The target is a CHRD domain-containing protein from Alphaproteobacteria.

Target sequence: MKIRFQVGMAAMALALAAFAAAPSAEAKTTTYRVVLNGKSETPPNTTKGTGTGTVKYDDATKELSWNIKYSGLTGDAKAAHFHGPAKPGVAAGVMVPAFMKGEALISPIIGSATLTDDQATALTGGQMYFNIHTQANPEGEIRGQVVKAGGMKMPKKKDAAPKTDAAPKQ

Starting binder sequence: EEEVVRLFVRASPEYRSPEHRELIRRLYRALRANGFEKLTPRQAAQVMGVIVENSVPDAAELLRDPDAKVRRFERRLRLILED

Predicted starting complex, target first:
Amino acid sequence: MKIRFQVGMAAMALALAAFAAAPSAEAKTTTYRVVLNGKSETPPNTTKGTGTGTVKYDDATKELSWNIKYSGLTGDAKAAHFHGPAKPGVAAGVMVPAFMKGEALISPIIGSATLTDDQATALTGGQMYFNIHTQANPEGEIRGQVVKAGGMKMPKKKDAAPKTDAAPKQ
Amino acid sequence: EEEVVRLFVRASPEYRSPEHRELIRRLYRALRANGFEKLTPRQAAQVMGVIVENSVPDAAELLRDPDAKVRRFERRLRLILED
């Protein structure tokens, strides 16, 4: 249904009707959420640091994008990663780096990557997590699983979009 | 924009050639044009570096078909900002 239905676009012969046929129903973007805290780390810790963010995945292109903010860490964020496959409470290796080497990170952490099949499986199976590392917590200070947003409950646009005009650090 | 290029190259020296620096300028202009105009130079270099590092296996690949690289970068920025 999807490929054939969309590709059969006689509508493309219709002059530029303002909603000229969209690309066939090949793309689907799924929104995930992440909530970062110390209790979720392995091992758990008592940091006051927290984070929240939106992660989006386009199944047709395998593109992952993220916008994750944090505050209250014990020191500079030194690295951030998506890890997996792991259930809550289990540590796993790096799947997708979310940092630029050589510089302390600043909030928000924004990026995009193309996933391998294994990484996509970890994501869609709920076995991908995000964490942020600091000097005091080299194995990770705050962590959260990347969980699918509820059915009709998507992050509201203004709540999901970071305010990138926050005062930058020098 | 030259501060952003300098910060990017300082973090990733493999992009120091004149050709890479010009492409980094193009990516920064795309960043500003696509909803990220208020970032400081450090924030901009960070966003660009994370996206580029996850887009190509090495610095040479970034220079292959630069127009396509800029278009892909723009699509990724729009995905980040979508509802």

Every structure and binding outcome here is a computational prediction, not a laboratory measurement.

## Variant 1: Phe36 and Val50

Do asparagine in place of Phe36 and leucine in place of Val50 push the binder's affinity up or down?

Prediction: Down, sharply. Originally, loop residue Phe36 rests on target Ile110, while Val50 in helix 3 nestles against target Trp66, Ala98 and Phe99. The variant has no reliable placement. Lost hydrophobic contact or crowding could be responsible, and the starting design remains the current lead.

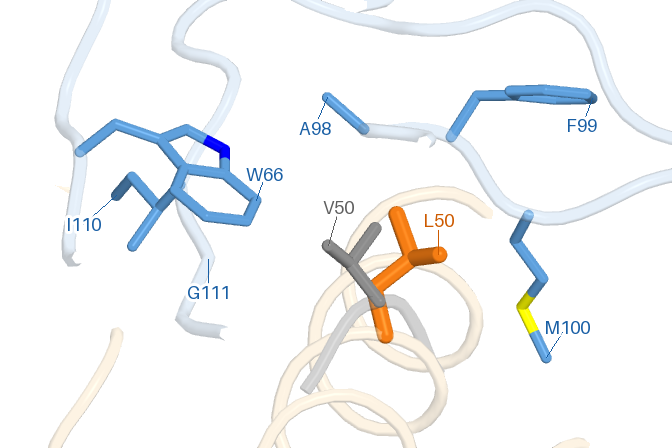
Leucine in place of Val50, overlaid on the earlier pose near target Trp66, Ala98 and Phe99, with the old side chain gray, the new orange and the target's residues blue. Throughout, dashed lines are the polar contacts of just the one model drawn; only those that persist from model to model count as bonds in the text.

## Variant 2: Arg10 and Leu39

Does the binder tolerate lysine in place of Arg10 and tyrosine in place of Leu39 without losing affinity?

Prediction: No, affinity is lost. Arg10 in helix 1 forms a salt bridge with target Glu103 that lysine does not keep. Loop position 39 gains contact with target Ile110, and binder Val50 with target Gly111, but these apparently do not compensate.

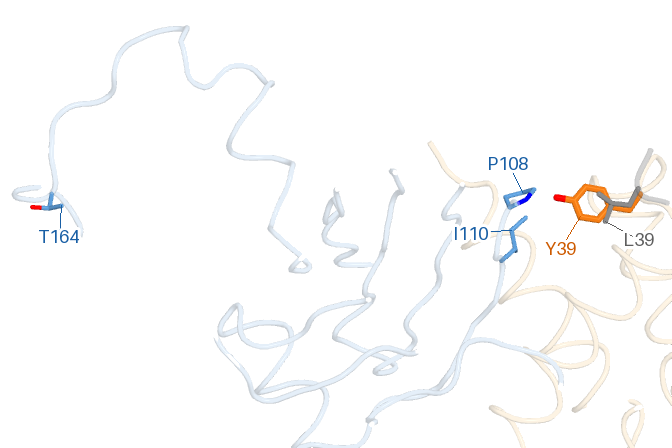
Tyrosine in place of Leu39, with target Pro108 and Ile110.

## Variant 3: Gln46

Would valine in place of Gln46 hurt how this binder sticks?

Prediction: Yes, badly. Gln46 in helix 3 lies against target Leu105 and hydrogen-bonds to the backbone of target Ile106. Valine's short, nonpolar side chain cannot make that bond, which may be why no convincing complex emerges.

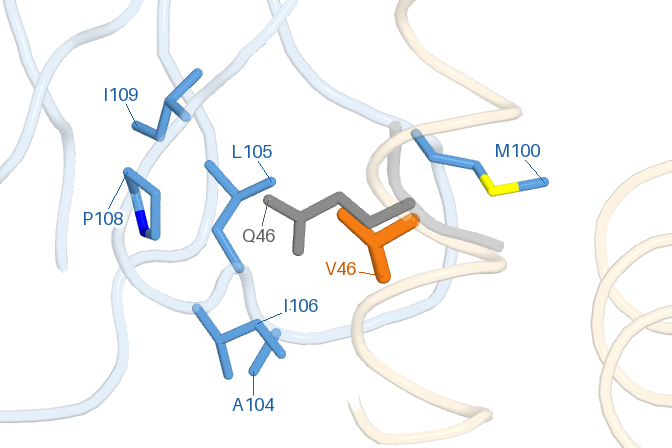
Valine in place of Gln46, overlaid on the earlier pose near target Leu105 and Ile106.

## Variant 4: Phe8

Which way would you expect methionine in place of Phe8 to move the binder's affinity?

Prediction: Down. Both side chains only graze target Met100 from helix 1, so the contacts do not explain the loss.

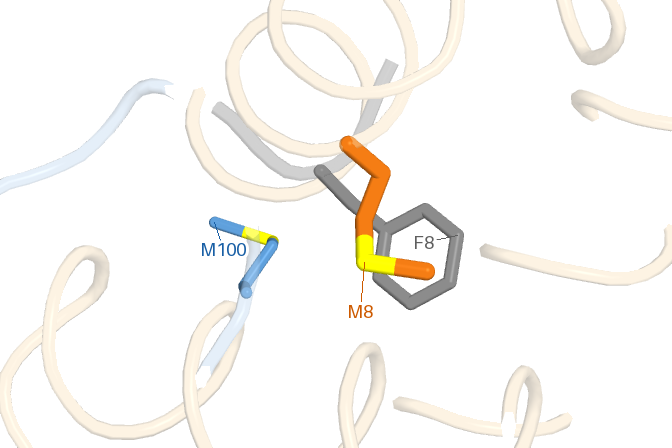
Methionine in place of Phe8, with target Met100.

## Variant 5: Gln46

Can the binder take isoleucine in place of Gln46 and keep its affinity?

Prediction: No, much is lost, and the binding arrangement becomes uncertain. Isoleucine is larger than valine but equally unable to hydrogen-bond to the target backbone at Ile106, suggesting that hydrophobic bulk cannot replace the amide.

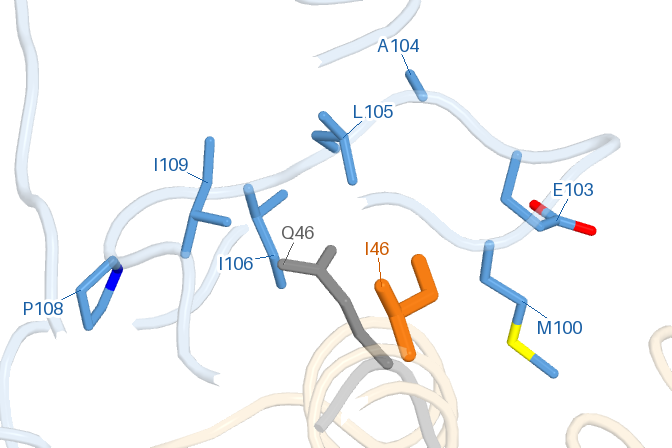
Isoleucine in place of Gln46, overlaid on the earlier pose near target Leu105 and Ile106.

## Variant 6: Gln46 and Arg76

Would tryptophan in place of Gln46 and histidine in place of Arg76 weaken the binder's grip?

Prediction: Yes, severely. Arg76 in helix 5 pairs with target Glu63 and hydrogen-bonds to target Thr114. Histidine is shorter and mostly neutral, while tryptophan may be too bulky for glutamine's site. Without a dependable model of the complex, either could be responsible.

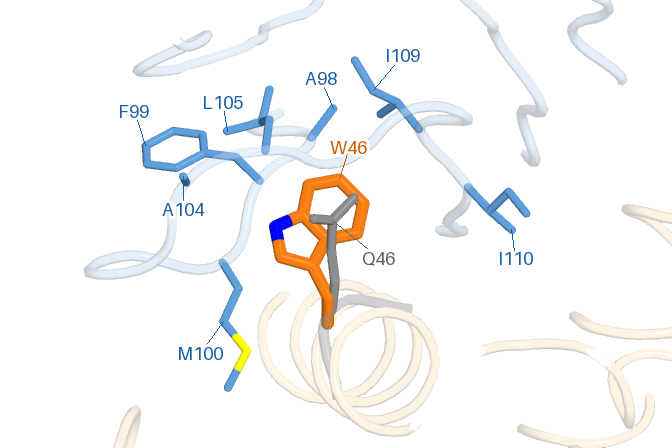
Tryptophan in place of Gln46, with target Phe99, Met100 and Leu105.

## Variant 7: Val47 and Leu79

Do alanine in place of Val47 and arginine in place of Leu79 raise or lower the binder's affinity?

Prediction: They raise it. Leu79 in helix 5 lies against target Glu63 and Ser65, whereas arginine forms salt bridges with target Asp58 and Glu63. Ala47 in helix 3 keeps valine's contact with target Ile110. Binder Leu39 now reaches that isoleucine too, and binder Gln43 gains contact with target Pro108 and a hydrogen bond to the backbone of target Ser107.

A positive charge plausibly suits the acidic patch, though neither mutation is tested alone. Both are carried forward in the current lead.

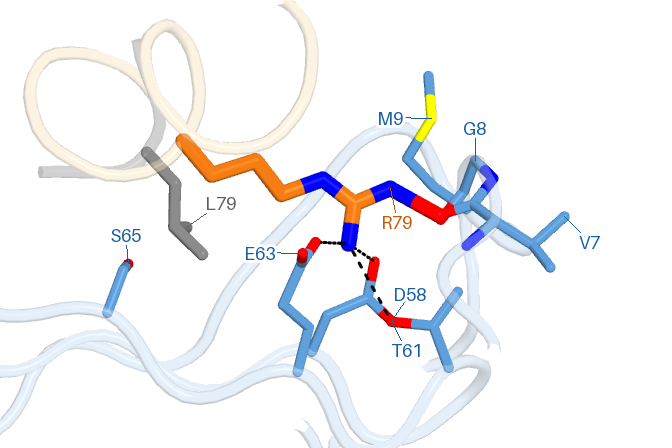
Arginine in place of Leu79, with target Asp58, Glu63 and Ser65.

## Variant 8: Ser55

Is arginine in place of the binder's Ser55 tolerated without loss of affinity?

Prediction: No, the loss is large. Ser55 in helix 3 has no persistent target contact, yet the variant cannot be placed with confidence. Perhaps a long, charged side chain has no room here.

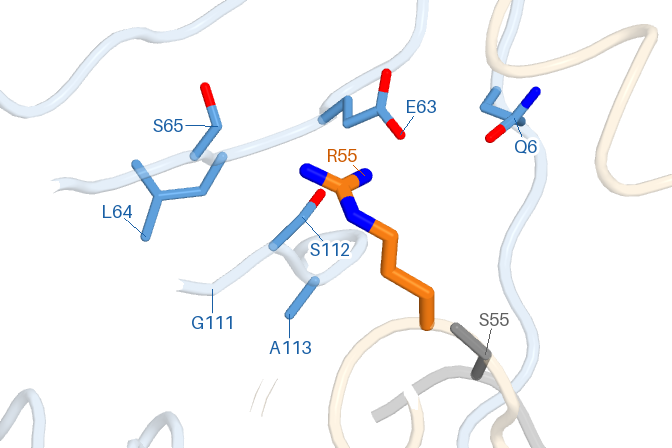
Arginine in place of Ser55, overlaid on the earlier pose near target Gly111, Ser112 and Ala113.

## Variant 9: Phe36 and Arg79

Would tryptophan in place of Phe36 and threonine in place of Arg79 hurt the binder's hold?

Prediction: Yes, greatly, and no clear binding mode remains. Threonine cannot reproduce arginine's salt bridges to target Asp58 and Glu63, and the larger ring may fit poorly against target Ile110.

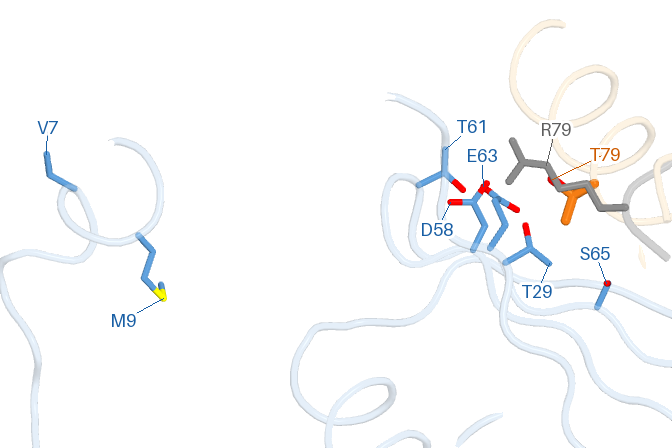
Threonine in place of Arg79, with target Asp58 and Glu63.

## Variant 10: Gln43 and Asn54

Does affinity go up or down when the binder has glutamate in place of both Gln43 and Asn54?

Prediction: Far down, with no trustworthy pose. In the current lead, these helix 3 amides hydrogen-bond to the target backbone at Ser107 and Pro97, respectively. Charged glutamate cannot donate a hydrogen bond, a likely handicap opposite a backbone carbonyl.

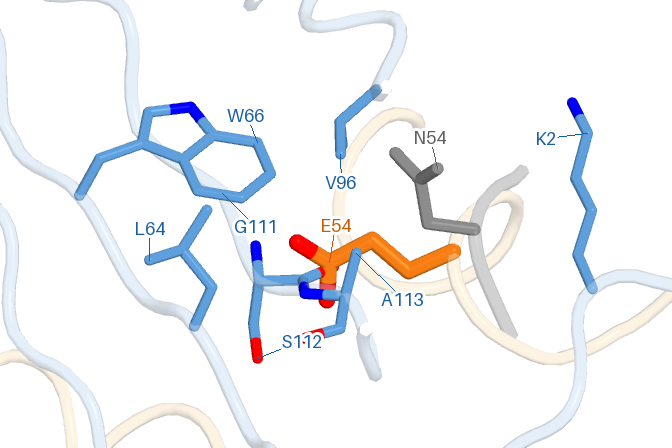
Glutamate in place of Asn54, overlaid on the earlier pose near target Trp66, Val96 and Ala113.

## Variant 11: Arg76 and Asp83

Does the binder keep its affinity with serine in place of Arg76 and tyrosine in place of Asp83?

Prediction: No, affinity falls. Serine merely brushes target Ser112, giving up arginine's bonds to target Glu63 and Thr114. At the binder's tail, tyrosine leans on target Lys56 where aspartate formed a salt bridge. Either lost charge pair could matter.

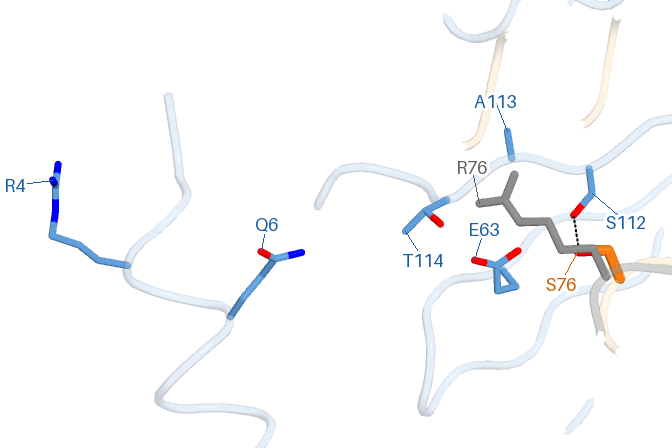
Serine in place of Arg76, with target Glu63, Ser112 and Thr114.

## Variant 12: Arg42 and Asn54

Would leucine in place of Arg42 and isoleucine in place of Asn54 loosen the binder's attachment?

Prediction: Yes, considerably, leaving its position unresolved. From helix 3, Arg42 and Asn54 hydrogen-bond to the target backbone at Ala104 and Pro97, respectively. Hydrocarbon side chains cannot do so, which probably contributes.

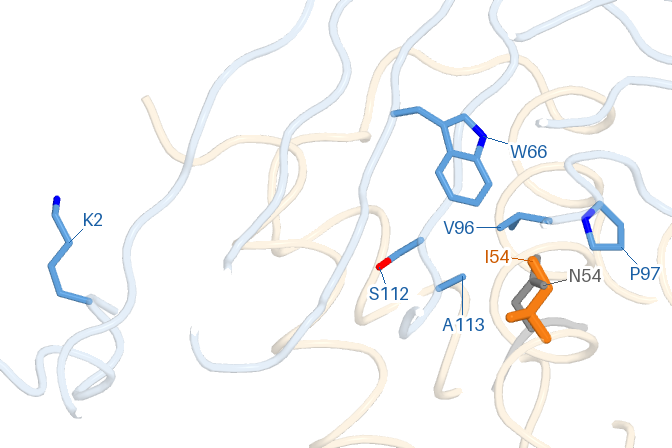
Isoleucine in place of Asn54, with target Pro97 and Ala113.

## Variant 13: Asn54 and Lys69

In which direction do valine in place of Asn54 and histidine in place of Lys69 push the binder's affinity?

Prediction: Steeply down. Valine still touches target Ala113 but loses the bond to target Pro97, and binder Gln43 and Gln46 both let go of target Pro108. Position 69 in helix 5 has no stable contact either way, so position 54 is the likelier, though unproven, cause.

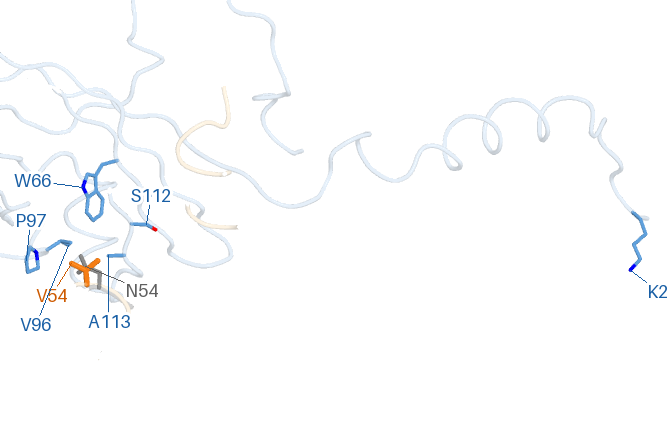
Valine in place of Asn54, with target Pro97 and Ala113.

## Variant 14: Arg72

Is leucine in place of the binder's Arg72 tolerated without loss of affinity?

Prediction: Yes, with affinity about unchanged. In the current lead, Arg72 in helix 5 only skims target Thr114. Leucine instead skims target Glu63, with which binder Arg75 gains a salt bridge. The mutation is not kept.

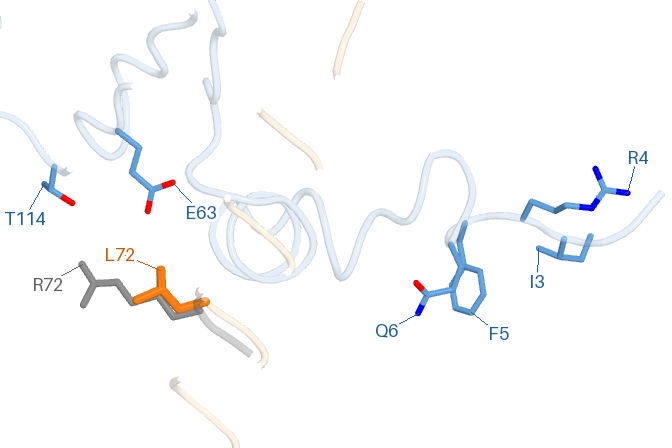
Leucine in place of Arg72, with target Glu63 and Thr114.

## Variant 15: Arg72

Would glutamate in place of Arg72 hurt how the binder sticks?

Prediction: No, it should actually help. Glutamate makes no lasting target contact, binder Arg75 pairs with target Glu63, and binder Arg76 leaves target Ala113. The same salt bridge appears with leucine at position 72 without benefit, so the contacts do not fully explain the gain. Glu72 joins the current lead.

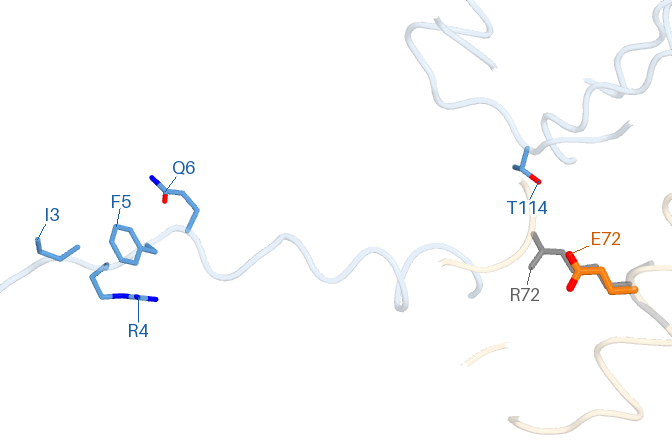
Glutamate in place of Arg72, with target Arg4 and Thr114.

## Variant 16: Arg75

Would you expect tyrosine in place of Arg75 to send the binder's affinity up or down?

Prediction: Down. This helix 5 position trades its salt bridge with target Glu63 for glancing contact with target Asp58 and Thr61. Binder Arg79 gains a hydrogen bond to target Thr29, while binder Ile80 slips off target Ser65. The lost charge pair is a plausible cause, and Arg75 stays.

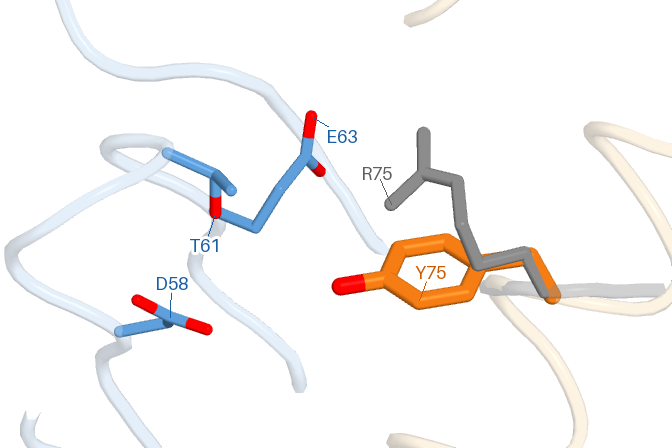
Tyrosine in place of Arg75, with target Asp58, Thr61 and Glu63.

## What the predictions favor

The best design is variant 15, with alanine in place of Val47, glutamate in place of Arg72 and arginine in place of Leu79. It is predicted to bind far better than the start, through a confidently modelled interface.

Final binder sequence: EEEVVRLFVRASPEYRSPEHRELIRRLYRALRANGFEKLTPRQAAQAMGVIVENSVPDAAELLRDPDAKVREFERRLRRILED

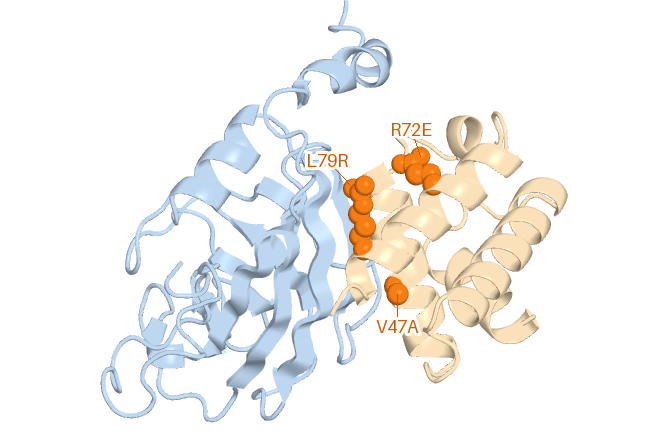
The final complex, with the target pale blue, the binder pale orange and side chains that differ from the start as orange spheres.

The predictions favor amides on binder helix 3 that hydrogen-bond to the target backbone: Gln46 to Ile106 and Pro108, Asn54 to Pro97, and Gln43 to Ser107. The evidence is clearest for Gln46, the only one mutated alone. Around them sit hydrophobic contacts, with binder Val50 against target Trp66 and Phe99, and binder Phe36, Leu39, Ala47 and Ile80 on target Ile110.

They also favor arginines facing acidic residues: binder positions 75, 76 and 79 at the target's Asp58 and Glu63 patch, and probably position 10 at target Glu103. Binder position 72 does best with glutamate among the residues tried, and position 8 prefers phenylalanine to methionine. The predictions argue against nonpolar or acidic replacements for the amides, against removing the salt-bridging arginines, and against arginine at binder position 55.